A proline sits beside a phenylalanine in a surface loop of a GAF domain-containing protein from Faecalibaculum, the target of this nanobody. All structures and binding changes here come from computer predictions, and none has been measured.

Target sequence: MNNTPDTLLAAQAQALCDTPHSLSAICNILALIYWSADSINWAGLYFTDPDGSLYLGPFVGKSACMEIAAGTGVVGTCASRKEPLLVPDVHAFPGHIACDSESRSEAVFPLMQDETVIAVLDIDCLQTDGITPDQFRSFQTIAGLIADLPAKEGNLRSGLSSAD

Starting nanobody: EVQLVESGGGLVRAGGSLRLSCAASLRAPRLSINSMGWFRQDPGKEREFVAAIYIANGITSYPDSVKGRFTISKDNARNAVYLQMNNLKPEDTAVYYCAVAVYDSETGIIKAYWGQGTQVTVSS

Folding the sequences together gives this model.
Amino acid sequence: MNNTPDTLLAAQAQALCDTPHSLSAICNILALIYWSADSINWAGLYFTDPDGSLYLGPFVGKSACMEIAAGTGVVGTCASRKEPLLVPDVHAFPGHIACDSESRSEAVFPLMQDETVIAVLDIDCLQTDGITPDQFRSFQTIAGLIADLPAKEGNLRSGLSSAD
Amino acid sequence: EVQLVESGGGLVRAGGSLRLSCAASLRAPRLSINSMGWFRQDPGKEREFVAAIYIANGITSYPDSVKGRFTISKDNARNAVYLQMNNLKPEDTAVYYCAVAVYDSETGIIKAYWGQGTQVTVSS
Repeated sequence: MNNTPDTLLAAQAQALCDTPHSLSAICNILALIYWSADSINWAGLYFTDPDGSLYLGPFVGKSACMEIAAGTGVVGTCASRKEPLLVPDVHAFPGHIACDSESRSEAVFPLMQDETVIAVLDIDCLQTDGITPDQFRSFQTIAGLIADLPAKEGNLRSGLSSAD
Repeated sequence: EVQLVESGGGLVRAGGSLRLSCAASLRAPRLSINSMGWFRQDPGKEREFVAAIYIANGITSYPDSVKGRFTISKDNARNAVYLQMNNLKPEDTAVYYCAVAVYDSETGIIKAYWGQGTQVTVSS
């Protein structure tokens, strides 16, 4: 089955949230998104810093840019606007940050905590217009699930150290 | 819904300068400009990114091939951007296309719109 129905995908993501291990849930949810359609070639999170810049979090796909300057690219625009964005053709987006030249379309979703963007969920597809409206809605629901995971974010941002 | 008016371009000797301009008009309040810029294209090749500016914060972006020689600027009152191209080289010869990324608040889609293209020719 190359494409998972949207209602099923969100339900599967919600089931993965039933754990005290938020990082494990995030990693499994990203894998779920990545394998939900043949065309998806990258799914991951970028964490925000207070200055509006972002840095790479967990992901599935090829190596990507580790840092994104505040307000730049699709991800930076999402964080600045605090709104989900769907970009049908990233190669036509002036200022697009091309971390993977094979990606042609992109959807991004802010993870909100009190009016602050704490992370951005970023999903890339190999084709232009590769993300349908139904997928976009499902991914937005999933972004909300990730944002609501228990606030052990220190584990998500501290790397491998448990001293924090 | 979105119309672009491009101007500028022409023939110039190596080392010379040209200034391109691009103005966008949006026909609906739900639409807003996210970024504007230029791409250029040689016959038979894909379009190459040249310069971009984010309208809200003024941040600019350039590839190494033009950095330091090209400068993009904006005029928010006119929804217009300008590309000042200095120290032009024969390899800058191309058709230059204005591009505008327009956000639609009803759908969340950022869609690109292209100008008709402006020929820039740099002779040795």

That proline is the target's P94, surrounded at the start by binder residues S35, F39 and A52. On one side, Y54 in the binder's CDR2 loop meets target residues T72, F93 and G95. On the other, CDR3 pairs backbone to backbone with the target's L86.

What does I109F do in CDR3? Predicted affinity falls sharply. The isoleucine rests against the target's L86 and P88, while phenylalanine keeps only L86, suggesting that a flat ring fits this spot less well than a branched chain.

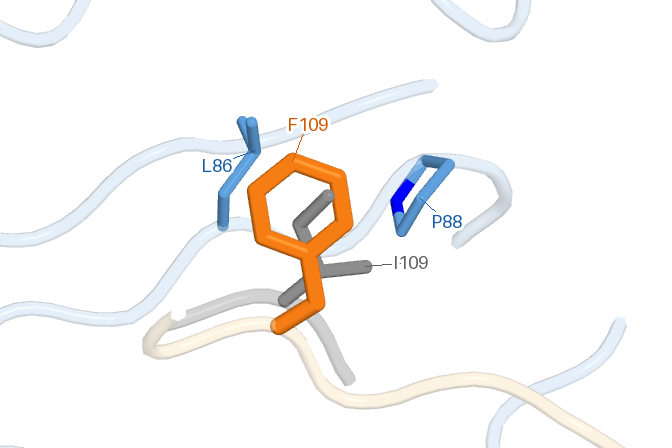
I109F beside target L86 and P88, with the old side chain gray, the new one orange and target residues blue. Here and below, any dashes link polar atoms that lie close in one sampled model; the text follows the consensus of the predictions, so the two can differ.

How do S32L, G37R, Y54R and A101P fare together? The variant is predicted to bind far worse. It cannot be placed reliably, so its contacts are unknown. Arginine may crowd the target's P94, which G37 only grazed, or fail to replace Y54's ring against target T72 and F93.

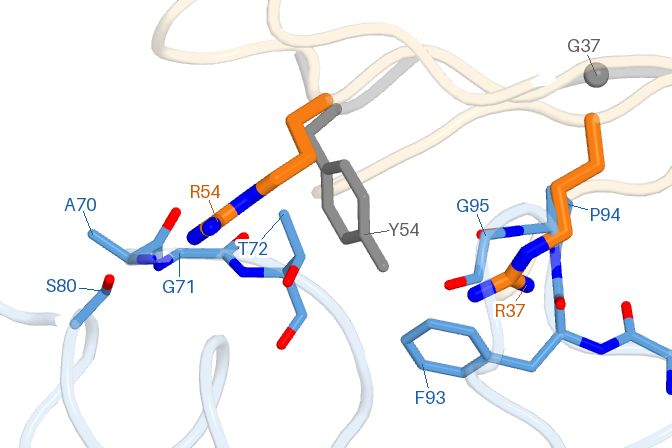
Y54R and G37R laid onto the earlier design's pose, near target T72, F93 and P94.

What about S32W, T107L, G108I and I109R? This is a much poorer predicted binder, with an uncertain position on the target. The substitutions alter the CDR3 stretch paired with target L86 and put a charge where I109 made hydrophobic contacts, but none can be blamed individually.

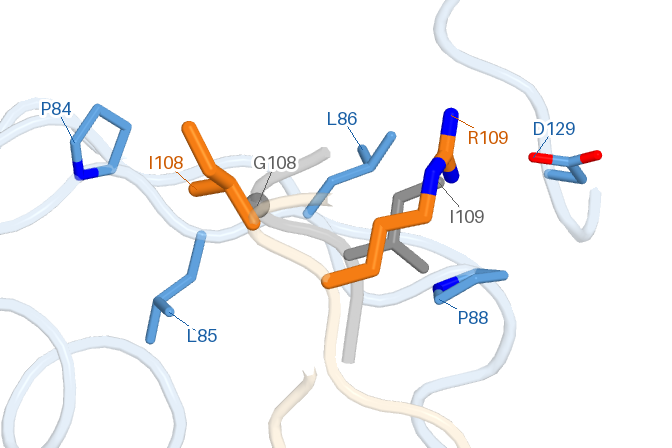
G108I and I109R with target P84, L85, L86 and P88.

Does S32R alone, in CDR1, make a difference? Predicted affinity decreases. Serine and arginine both merely brush the target's R81, so the contacts offer no explanation, although repulsion between positive charges is plausible.

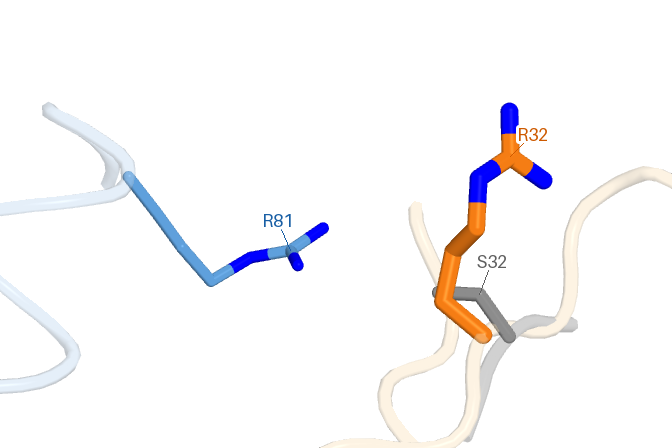
S32R next to the target's R81.

What follows from A112V in CDR3? The variant is predicted to bind better and becomes the best design so far. Valine keeps alanine's contact with the target's A92, and the binder's I110 now reaches target V87. The extra bulk may settle CDR3 more snugly.

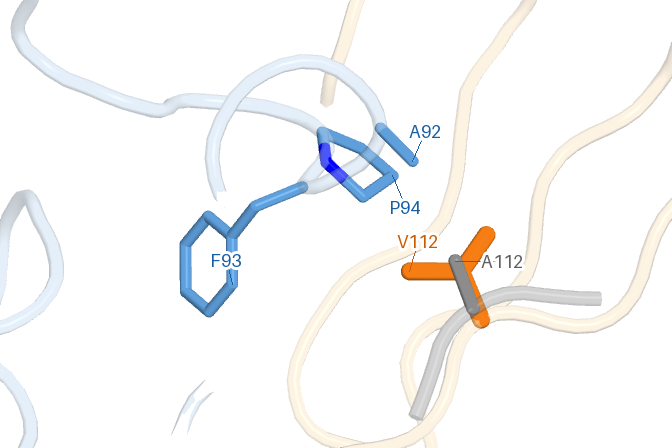
A112V with target A92, F93 and P94.

With V112 carried forward, what does Y54L do? It is expected to make a far weaker binder. Tyrosine lies against the target's T72, F93 and G95 and hydrogen-bonds to the backbone of G73 and G95. Leucine, with neither ring nor hydroxyl, only skims G71, T72 and G95, apparently unable to bridge these target loops.

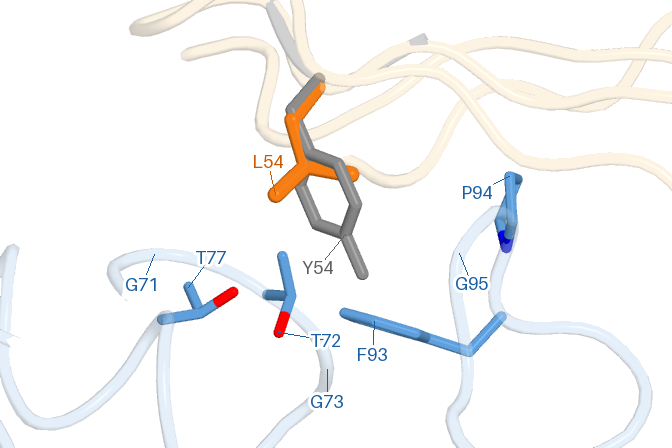
Y54L among target T72, G73, F93 and G95.

How does a round of I59K, T107V, I110L and V112T turn out? Predicted affinity increases, and all four are kept. In CDR2, K59 stays against target T72 and adds a hydrogen bond to the backbone of A70. T112 likewise adds one to the backbone of target A92, while retaining a valine-like shape.

L110 gives up target L85 but holds L86, V87 and F93, and the binder's A101 now meets F93 too. Position 107 still hardly reaches target F136. The new hydrogen bonds could explain the gain, though this round isolates neither.

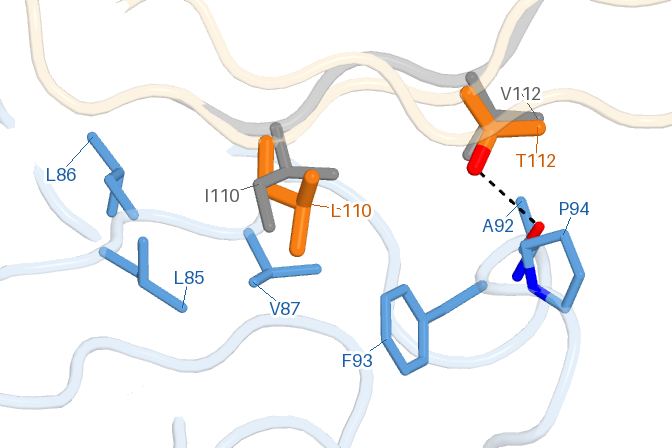
I110L and V112T with target L85, V87, A92 and F93.

What happens with S32G, Y54G, Y103T and L110F? The result is predicted to bind far worse, and no dependable arrangement emerges. The glycines remove S32's hydrogen bond to target R81, present in the best design so far, and Y54's ring. Y103T shortens a side chain that lay against target R81 and L85, while L110F may crowd V87 and F93.

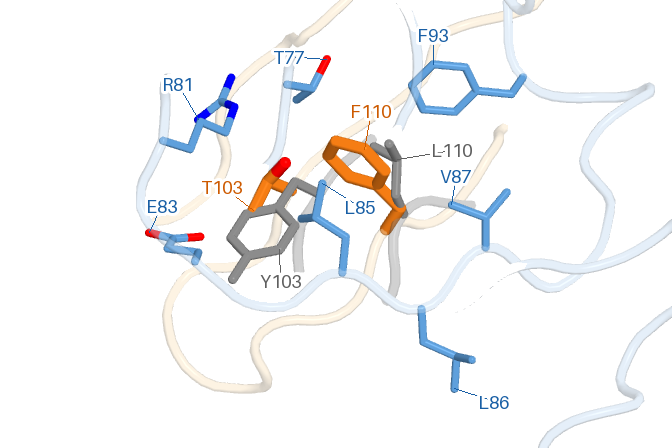
L110F and Y103T with target R81, L85, V87 and F93.

And G108I by itself? It gives a poorer predicted binder. The backbone bond to target L86 survives, and isoleucine adds contacts with target P84 and F136, so the contacts do not explain the decline. Touching more of the target is not always a gain.

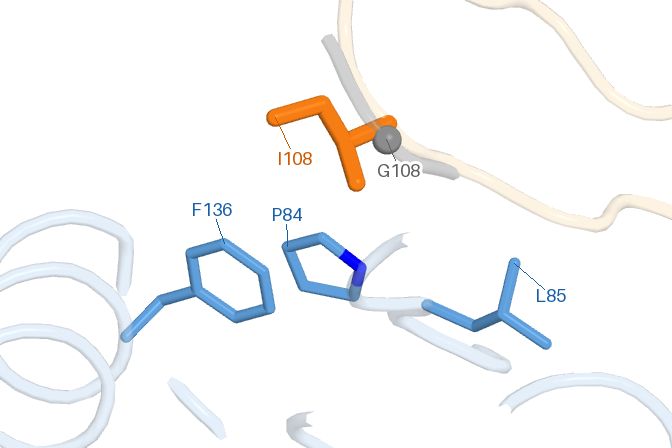
G108I near target P84, L85 and F136.

What does T112A, a return to the starting residue, bring? Predicted affinity drops steeply. Alanine still touches the target's A92 but cannot hydrogen-bond to its backbone through the side chain. New contacts from binder F39 to target F93 and binder A99 to target P94 do not compensate. Since valine also outdid alanine, threonine probably contributes through both shape and hydroxyl.

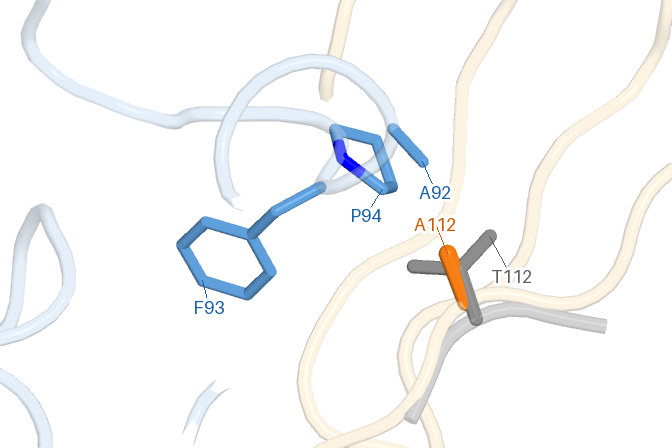
T112A beside target A92, F93 and P94.

What if G108Y accompanies the reversions K59I, V107T and L110I? Predicted binding is about the same, so the best design so far stands. Y108 meets target P84 and F136, binder Y103 hydrogen-bonds to P84's backbone, and I110 trades target V87 for L85. The bond to target A70 disappears, as does binder A101's contact with F93, so gains and losses may cancel.

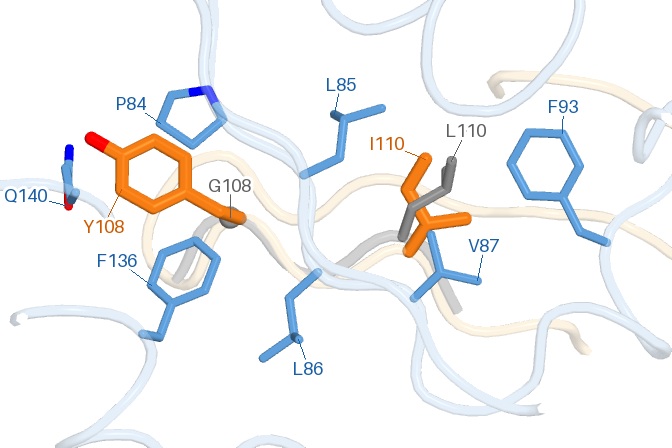
L110I and G108Y with target P84, L85, V87, F93 and F136.

Where do Y54F, K59P, A99M and Y103K lead? To a design expected to be a much weaker binder, with no trustworthy placement. Y54F and K59P remove the groups that bonded to the target's backbone at G73, G95 and A70, and Y103K could bring a positive charge near target R81. Any of these might contribute.

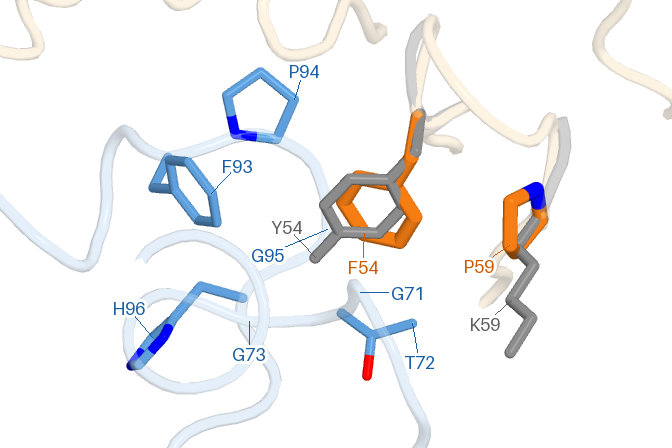
Y54F and K59P laid onto the earlier design's pose, near target T72, G73 and G95.

How about A52F, A99L, Y103E and G108I? Predicted affinity decreases greatly, and the modelled complex is too uncertain to read. Both alanines sat near the target's P94, where larger residues may not fit. The variant also loses Y103's ring and includes G108I, already unfavorable alone.

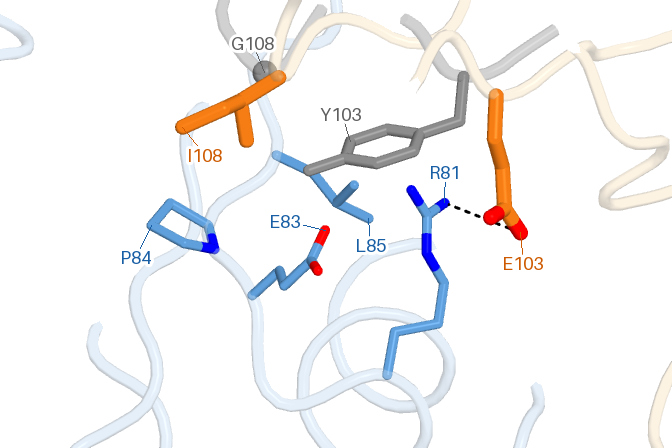
G108I and Y103E with target R81, E83, P84 and L85.

What comes of pairing S35N with G108Y? The pair makes a better predicted binder and is carried forward. In CDR1, N35 keeps the hydrogen bond to target P94's backbone but leans on F93 instead of P94. Y108 preserves the pairing with target L86 and lays its ring against the hydrophobic P84 and F136.

Elsewhere, binder N34 bonds to target T77, binder Y103 bonds to P84's backbone, and framework F49 meets P94. The binder loses Y54's bond to G95, K59's contact with T72 and A101's with F93. Neither substitution was tried alone, so the credit stays with the pair.

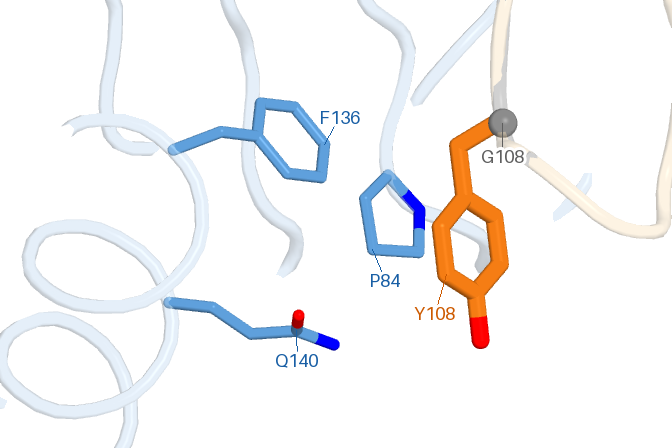
G108Y with target P84, F136 and Q140.

What do S32K and N35Y do in CDR1? The variant is predicted to bind far worse. Lysine loses serine's hydrogen bond to target R81, while Y35 rests on target P94 and bonds to the backbone of A92 instead. Binder N34 lets go of target T77, and Y54 of target T72 and G73, suggesting that the bulky tyrosine may displace its neighbors.

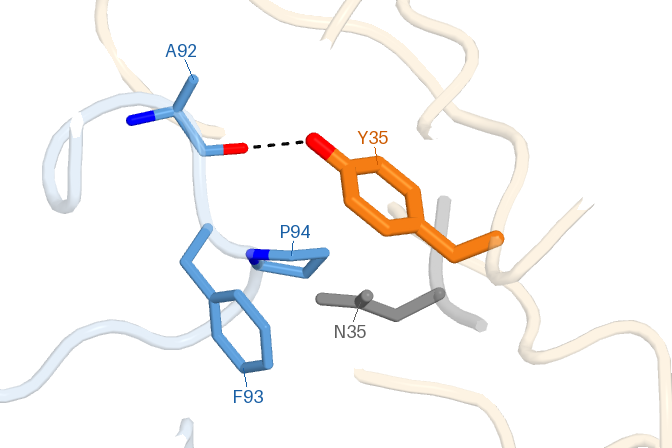
N35Y beside target A92, F93 and P94.

The best design overall comes from the S35N and G108Y round, and also carries I59K, T107V, I110L and A112T relative to the start. It is predicted to bind far better than the starting nanobody, with a confidently modelled interface.

Final nanobody: EVQLVESGGGLVRAGGSLRLSCAASLRAPRLSINNMGWFRQDPGKEREFVAAIYIANGKTSYPDSVKGRFTISKDNARNAVYLQMNNLKPEDTAVYYCAVAVYDSEVYILKTYWGQGTQVTVSS

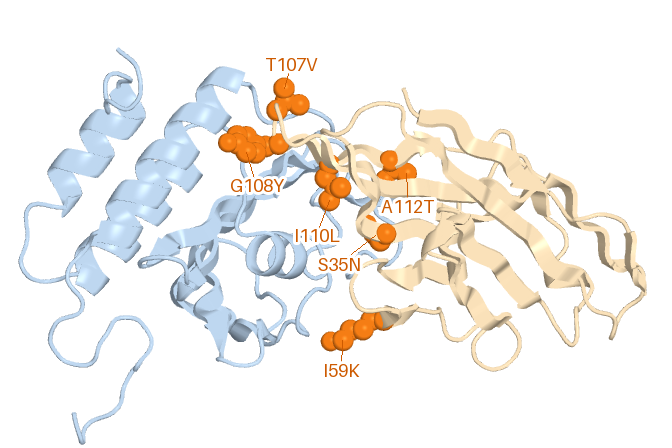
The whole final complex, with the target pale blue, the binder pale orange and side chains that differ from the start as orange spheres.

For this target, the predictions favor a binder that encloses the loop from A92 to G95 and hydrogen-bonds to exposed backbone. The clearest preferences on the binder are tyrosine at 54, a small branched residue at 112 such as threonine, and isoleucine over phenylalanine at 109. Framework aromatics F39, F49 and W114 cover target A92 and P94, while binder positions 108 and 110 pair with the backbone of target L86. Binder N35, K59, Y108 and L110 have support only in combination, as does keeping Y103 against target R81, E83 and L85.

The predictions disfavor a positive charge at binder position 32, isoleucine at 108 and alanine at 112. Less certainly, they also argue against large side chains at 35, 37, 52 and 99, where the binder closes around the target's proline.